Mutations in an antibody Fv designed against a trypanosomatid rhodanese domain-containing protein

A tyrosine on a strand near the N terminus marks this site on the rhodanese domain-containing protein of Trypanosomatidae, offering both an aromatic face and a hydroxyl group. All structures and binding outcomes described here were computed, not measured.

Target sequence: MANYSYMSPDELVELLDRPGSFTKVAVVDCRDSDRDCGIIVNSISVPTISSTAEVYEELAKTLFGEKKEIAVFHCAQSLIRGPKGANRFALAQKKLGYSLPVVYLLCGGWEAFYSMYGDVRPDLMYV

Starting Fv: VH: QITLKESGPTLVKPTQTLTLTCTFSGFSLEQGFKQVSWIRQPPGKALEWLALIMFFFKNRNNPSLKSRLTVTKDTSKNQVVLTMTNMDPVDTATYYCARGQFSFRRDYWGQGTLVTVSS VL: DIQMTQSPSSLSTSVGDRVTITCRASQGEDFLIAWYQQKPGKAPKLLIYEDNFLQSGVASRFSGSGSGTDFTFTISSLQPEDVATYFCQQISDKTITFGQGTKLEIK

A model of the two together, with the target as the first chain:
Amino acid sequence: MANYSYMSPDELVELLDRPGSFTKVAVVDCRDSDRDCGIIVNSISVPTISSTAEVYEELAKTLFGEKKEIAVFHCAQSLIRGPKGANRFALAQKKLGYSLPVVYLLCGGWEAFYSMYGDVRPDLMYV
Amino acid sequence: QITLKESGPTLVKPTQTLTLTCTFSGFSLEQGFKQVSWIRQPPGKALEWLALIMFFFKNRNNPSLKSRLTVTKDTSKNQVVLTMTNMDPVDTATYYCARGQFSFRRDYWGQGTLVTVSS
Amino acid sequence: DIQMTQSPSSLSTSVGDRVTITCRASQGEDFLIAWYQQKPGKAPKLLIYEDNFLQSGVASRFSGSGSGTDFTFTISSLQPEDVATYFCQQISDKTITFGQGTKLEIK
């Protein structure tokens, strides 16, 4: 089985609306040049196309040290770059012996999130 | 229980338009970001994807067949329709529809329908 | 467009043997690999997704590996029920392409 679970846009909004989510949740954006069209607030840029194993190891150390509980990976539609990034991160966690954060993939990626919430939740994004 | 079933004509003459319907149950394209694919297989040959249908995104058609393919969806009826114009004997194949879980996991397939294109 | 070249095209071996089938992509871009099993008259069955993950309900003797342009599907110990044709599939943002298949038989 893949080392991540699915998360819907509705579930991400619910998660981000919890008090203290900023300290517990990391959103990891696996896009590259297409990140310029808009982002989820506070998301971390880790482009799958250019990120090495060392990048994912450093990310795992950082998120564990910051006591993140959940990491949500995505790309434009979460079809290719998102799954790859999530699995590479989970591999780095296993290598380092970390069990947190728990890894999710945002279904539909930026495009679904923006389509569903761009008009009603502009506070969750920078366009 | 998840099922998909292809329906439509089994014999088509060259130059005619093929219309196939995939009727599915046990899931919805609207919920869970499921996908439906059309895939064909000429007798004894490799599988060839035709189209990928999603609720929230534009369909993705095989670029080598782009001008001949149209796919539509009716989420209220749990149906996806493939239309393929200007059929030729080389298009003779078994046509499948398949459910993809998000990230292209094709975990449920229809039984397929053989479409023969001949005079 | 990414072409997938699968080898061998056919293979005959004994129960209990290790089976290896390879797929090579014409270029190493962002894509995912899946592996399918197809028995005569049946629809394909997904075995491996996202390069190396085992689909639920699939026996652990099946595995996938590889990176870049070269990908390998392995059956660790061939069983009689594994007689089938096996296909690789690449999935990218632009296209979905299948290998031509490998017919596996028992001696």

Numbering is sequential along each chain, not by an antibody scheme. Binder residues are marked VH or VL, and unmarked residues belong to the target.

The first candidate, VH p.Phe33Val + p.Phe104Trp with VL p.Leu32Trp + p.Asp93Phe, was predicted to be strongly affinity-reducing. Originally, VH Phe33 lay against Pro9, Cys107, Gly108 and Ala112, while VH Phe104 and VL Leu32 shared Ile80, which VL Asp93 grazed. The mutant could not be placed reliably, and no single mutation could be blamed.

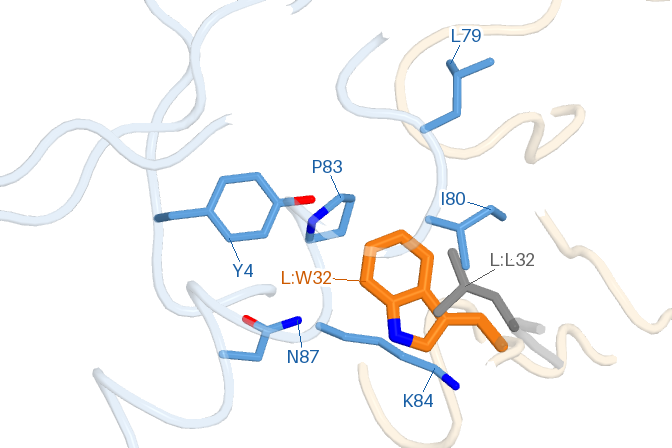
VL p.Leu32Trp is overlaid on the earlier pose, with the old side chain gray, the new one orange, and target residues including Ile80 and Lys84 blue. Here and below, any dashes link polar atoms that lie close in one sampled model; the discussion ignores those that don't recur across predictions.

When VH p.Phe56Leu + p.Phe57Tyr and VL p.Glu50Asp + p.Ser56Thr were introduced into the starting design, predicted binding declined sharply. The two phenylalanines had covered Gln77, Gly108, Glu111 and Met116, and VL Glu50 had hydrogen-bonded to Tyr4 and Asn87. The shorter aspartate may not have reached those partners, but no dependable pose showed this.

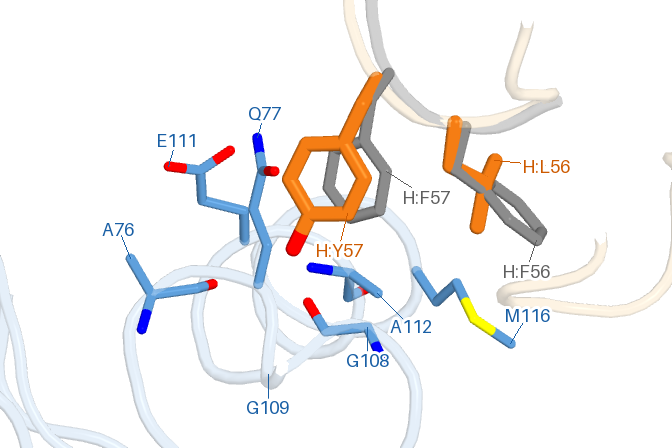
VH p.Phe56Leu + p.Phe57Tyr are overlaid on the earlier pose near Gln77, Glu111 and Met116.

With VH p.Phe102Val + p.Ser103Tyr + p.Phe104Ile and VL p.Phe31Glu in place, the binder was predicted to underperform the starting design. The mutations rewrote the CDR-H3 segment that bonded to Tyr6 and covered Leu79 and Ile80, and added charge where the VL backbone bonded to Lys84. An uncertain pose left the cause open.

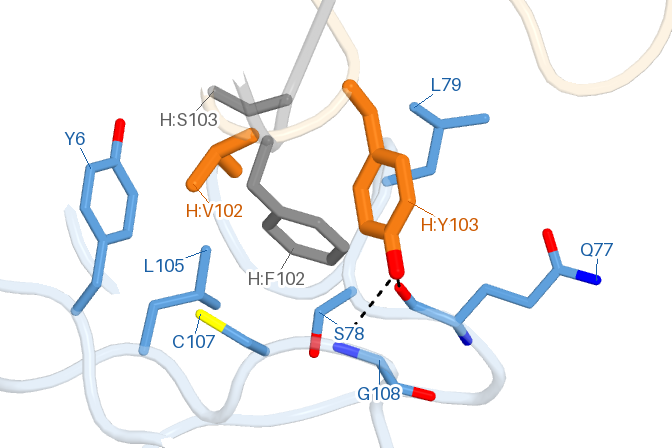
VH p.Phe102Val + p.Ser103Tyr are shown with Tyr6, Leu79 and Cys107.

VL p.Asp30Leu was predicted to be affinity-enhancing and was carried forward. In CDR-L1, the aspartate's salt bridge to Lys84 gave way to leucine packing against Ile49, Arg81 and Lys84, while VL Asp51 took over the bridge. The long aliphatic stems of arginine and lysine probably suited a nonpolar neighbor, with the lysine's charge still paired.

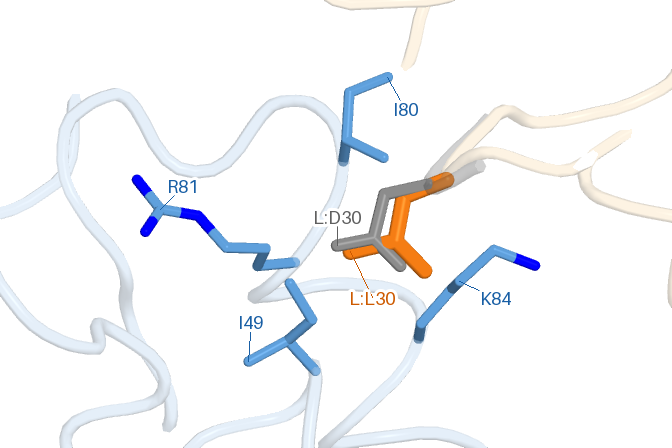
VL p.Asp30Leu is shown with Ile49, Arg81 and Lys84.

When VH p.Phe102Met was introduced into the best design so far, modelled binding improved, and the mutation was kept. Methionine retained contact with Tyr6, Ser78, Leu105 and Cys107, released Leu79 and Gly108, and restored a backbone hydrogen bond to Tyr6 seen in the starting design. A slimmer side chain may have let CDR-H3 settle better against the strand.

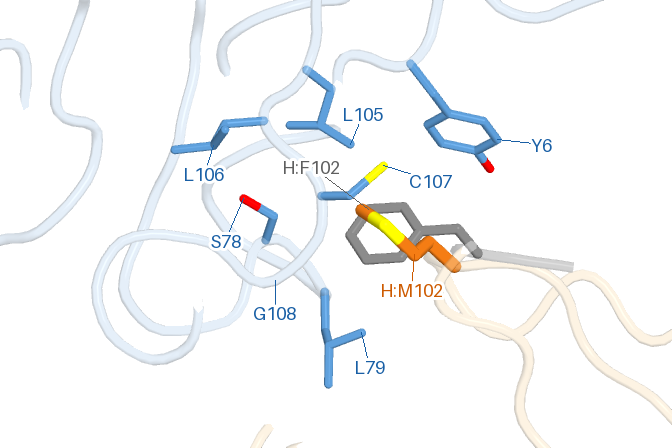
VH p.Phe102Met is shown with Tyr6, Ser78, Leu105 and Cys107.

With VL p.Leu32Phe in place, the binder roughly matched the best design so far in predicted binding and was not adopted. The CDR-L1 ring added Pro83 to existing contacts with Ile80 and Lys84, but VH Met102 lost Leu105, so gains and losses may have cancelled.

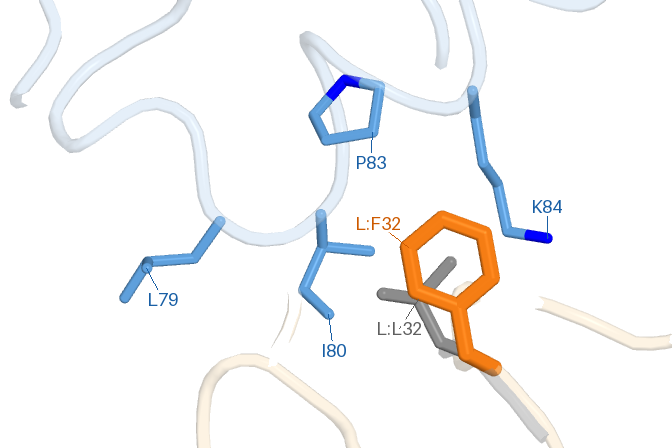
VL p.Leu32Phe is shown with Ile80, Pro83 and Lys84.

VL p.Tyr49Met was computed to be affinity-reducing and was dropped. This framework tyrosine had hydrogen-bonded to the backbone of Ala2, whereas methionine, lacking a hydroxyl, found no lasting partner. VH Met102 also lost its bond to Tyr6, suggesting that the N-terminal attachment helped position the other chain.

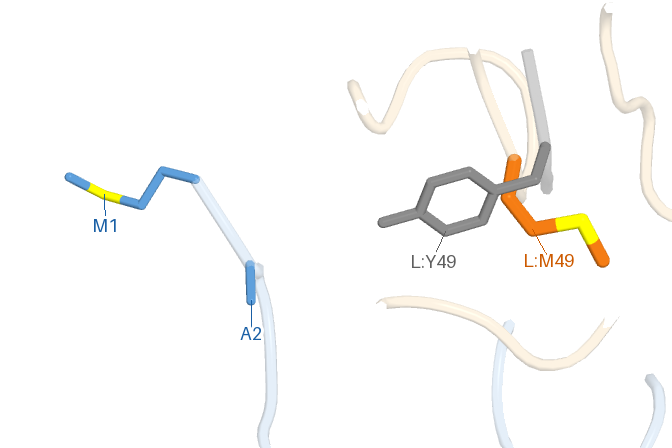
VL p.Tyr49Met is shown with Met1 and Ala2.

When VL p.Glu50Arg was introduced, predicted binding fell steeply. The CDR-L2 glutamate had rested against Tyr4 and hydrogen-bonded to both Tyr4 and Asn87. Arginine gave no trustworthy pose, plausibly because a longer, positive hydrogen-bond donor could not replace an acceptor.

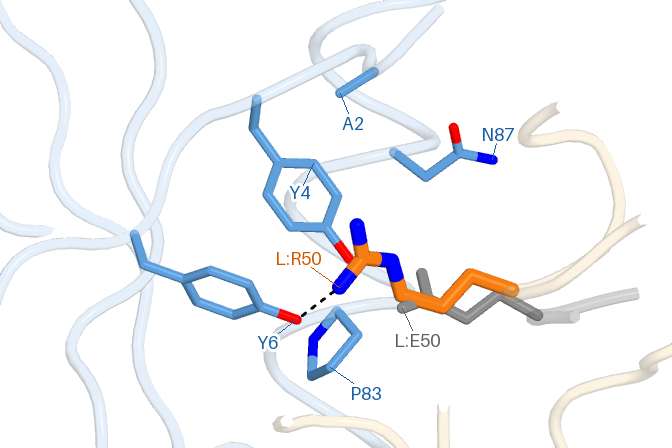
VL p.Glu50Arg is shown with Tyr4 and Asn87.

With VH p.Met54Leu + p.Phe55Trp + p.Met102Pro and VL p.Leu32Phe in place, the binder was predicted to outperform the best design so far, and all four mutations were retained. VH Pro102 kept Tyr6 and Cys107 but lost the backbone bond; meanwhile VH Gln101 leaned on Tyr6 and VH Ser103 bonded to it. VL Phe32 again reached Pro83, and neither new CDR-H2 residue made steady contact. Proline may have stiffened the loop favorably, but its contribution was not isolated.

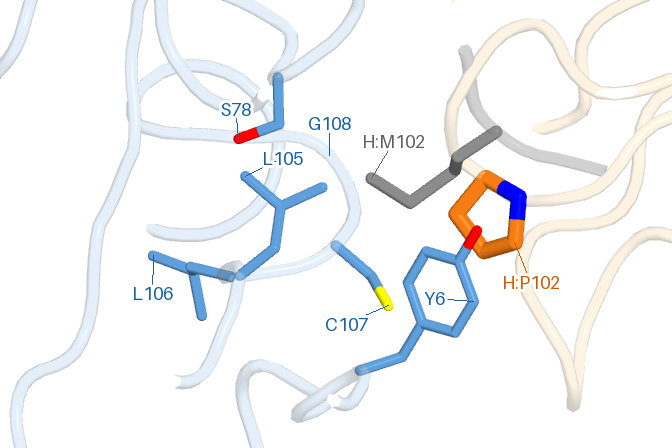
VH p.Met102Pro is shown with Tyr6, Leu105 and Cys107.

VH p.Phe56Tyr was predicted to be about affinity-neutral and was not kept. The CDR-H2 ring stayed on Met116 but left Ala112 and Ser115. New contacts elsewhere, including those of VL Phe53 with Met1 and Ala2, may have compensated.

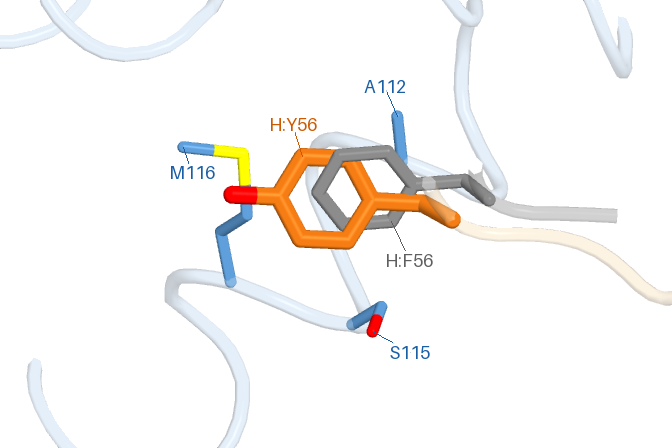
VH p.Phe56Tyr is shown with Ala112, Ser115 and Met116.

When VH p.Phe33His + p.Phe56Pro and VL p.Leu30His + p.Glu50Arg were introduced, computed binding declined sharply, and no reliable pose emerged. The candidate replaced nonpolar side chains facing Pro9, Met116 and Ile49. It also repeated the VL arginine mutation, which had been very damaging alone and could have sufficed here.

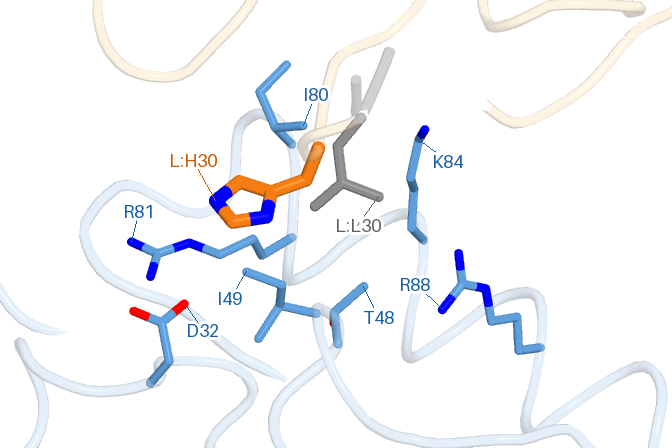
VL p.Leu30His is shown with Thr48, Ile49, Arg81 and Lys84.

With VH p.Ser103Leu in place, the binder was expected to underperform the best design so far. Serine had hydrogen-bonded to Tyr4 and Tyr6, whereas leucine lay against Leu79, and VH Gln101 lost Tyr6. Nonpolar contact apparently did not repay the lost bonds.

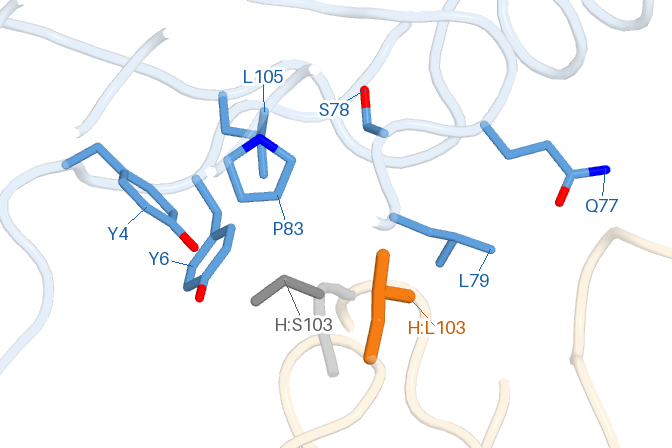
VH p.Ser103Leu is shown with Tyr4, Tyr6 and Leu79.

VH p.Phe56Tyr + p.Gln101Gly + p.Phe104Leu with VL p.Phe32Leu was predicted to be affinity-reducing. Each position gave something up: VH Tyr56 left Ala112 and Ser115, VH Gly101 left Tyr6, VH Leu104 left Ile80, and VL Leu32 left Pro83. Exchanges at VH 56 and VL 32 had been neutral alone, which cast suspicion on the smaller CDR-H3 residues without proving them responsible.

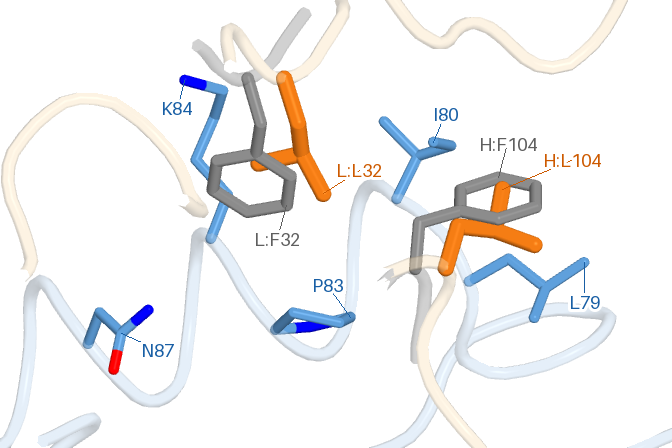
VL p.Phe32Leu and VH p.Phe104Leu are shown with Leu79, Ile80 and Pro83.

When VH p.Ser103Trp was introduced, modelled binding declined, so serine stayed. Tryptophan bonded to the Ser78 backbone and met Leu79, but forfeited both tyrosine bonds, while its CDR-H3 neighbors lost Tyr6, Cys107 and Ile80. As with leucine, bulk seemed to unsettle a position suited to a small polar group.

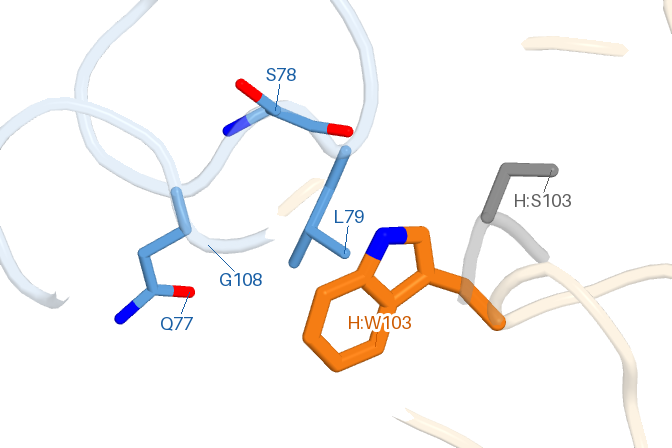
VH p.Ser103Trp is shown near Ser78 and Leu79, with the earlier binder overlaid on the new pose.

With VH p.Phe57Asp in place, the binder outperformed the best design so far in predicted binding and replaced it. Phenylalanine had covered Gln77, Gly108 and Glu111, yet aspartate made no persistent contact, so its own interactions did not explain the gain. VH Leu54 now reached Gln77 and Leu79, and VH Phe33 traded Pro9, Gly108 and Ala112 for Ser8. Removing the ring may have allowed the VH loops to reseat.

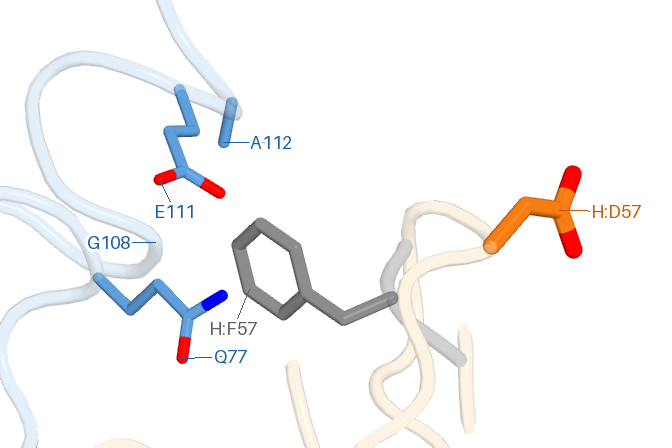
VH p.Phe57Asp is shown with Gln77, Gly108 and Glu111.

VH p.Phe56Tyr, retried in this background, was predicted to be about affinity-neutral and was not adopted. Either ring now lay against Gly108, Glu111 and Ala112. Tyrosine added a hydrogen bond to Glu111, but VH Lys58 lost its salt bridge to that residue, probably an even exchange.

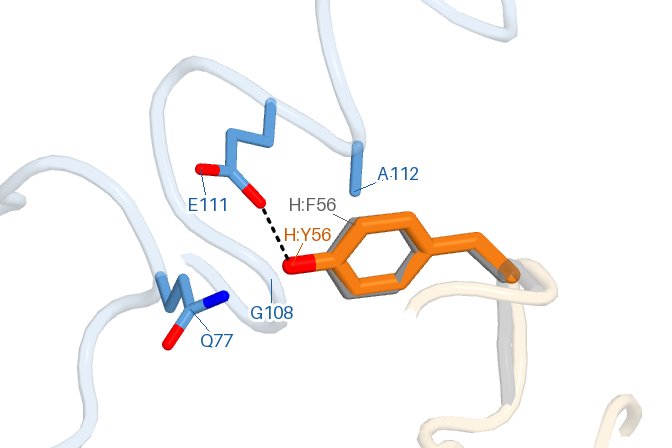
VH p.Phe56Tyr is shown with Gly108, Glu111 and Ala112.

The best design overall carried VH p.Met54Leu + p.Phe55Trp + p.Phe57Asp + p.Phe102Pro and VL p.Asp30Leu + p.Leu32Phe. Its interface was modelled with confidence, and it was predicted to bind far better than the starting Fv.

Final Fv: VH: QITLKESGPTLVKPTQTLTLTCTFSGFSLEQGFKQVSWIRQPPGKALEWLALILWFDKNRNNPSLKSRLTVTKDTSKNQVVLTMTNMDPVDTATYYCARGQPSFRRDYWGQGTLVTVSS VL: DIQMTQSPSSLSTSVGDRVTITCRASQGELFFIAWYQQKPGKAPKLLIYEDNFLQSGVASRFSGSGSGTDFTFTISSLQPEDVATYFCQQISDKTITFGQGTKLEIK

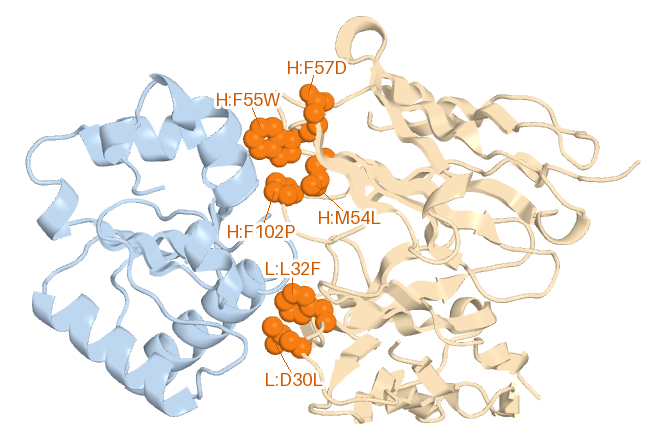
The final complex is shown with the target pale blue, the binder pale orange, and side chains that differ from the start as orange spheres.

The predictions favored precise polar partners around the target's N terminus: tyrosine at VL 49 for the Ala2 backbone, glutamate at VL 50 for Tyr4 and Asn87, and serine at VH 103 for Tyr6. Beside that serine, methionine at VH 102 surpassed phenylalanine, and proline served in the best combination. Around Ile80, Arg81 and Lys84, they favored leucine at VL 30 and accepted leucine or phenylalanine at VL 32, with VL Asp51 and VL Asp93 pairing the charges. In the final model, VH Trp55 and VH Phe56 supplied aromatic cover around Gly108 and Ala112, VH Lys58 paired with Glu111, and aspartate was preferred to phenylalanine at VH 57. The predictions disfavored arginine at VL 50 most strongly among single mutations, followed by methionine at VL 49 and bulky side chains at VH 103.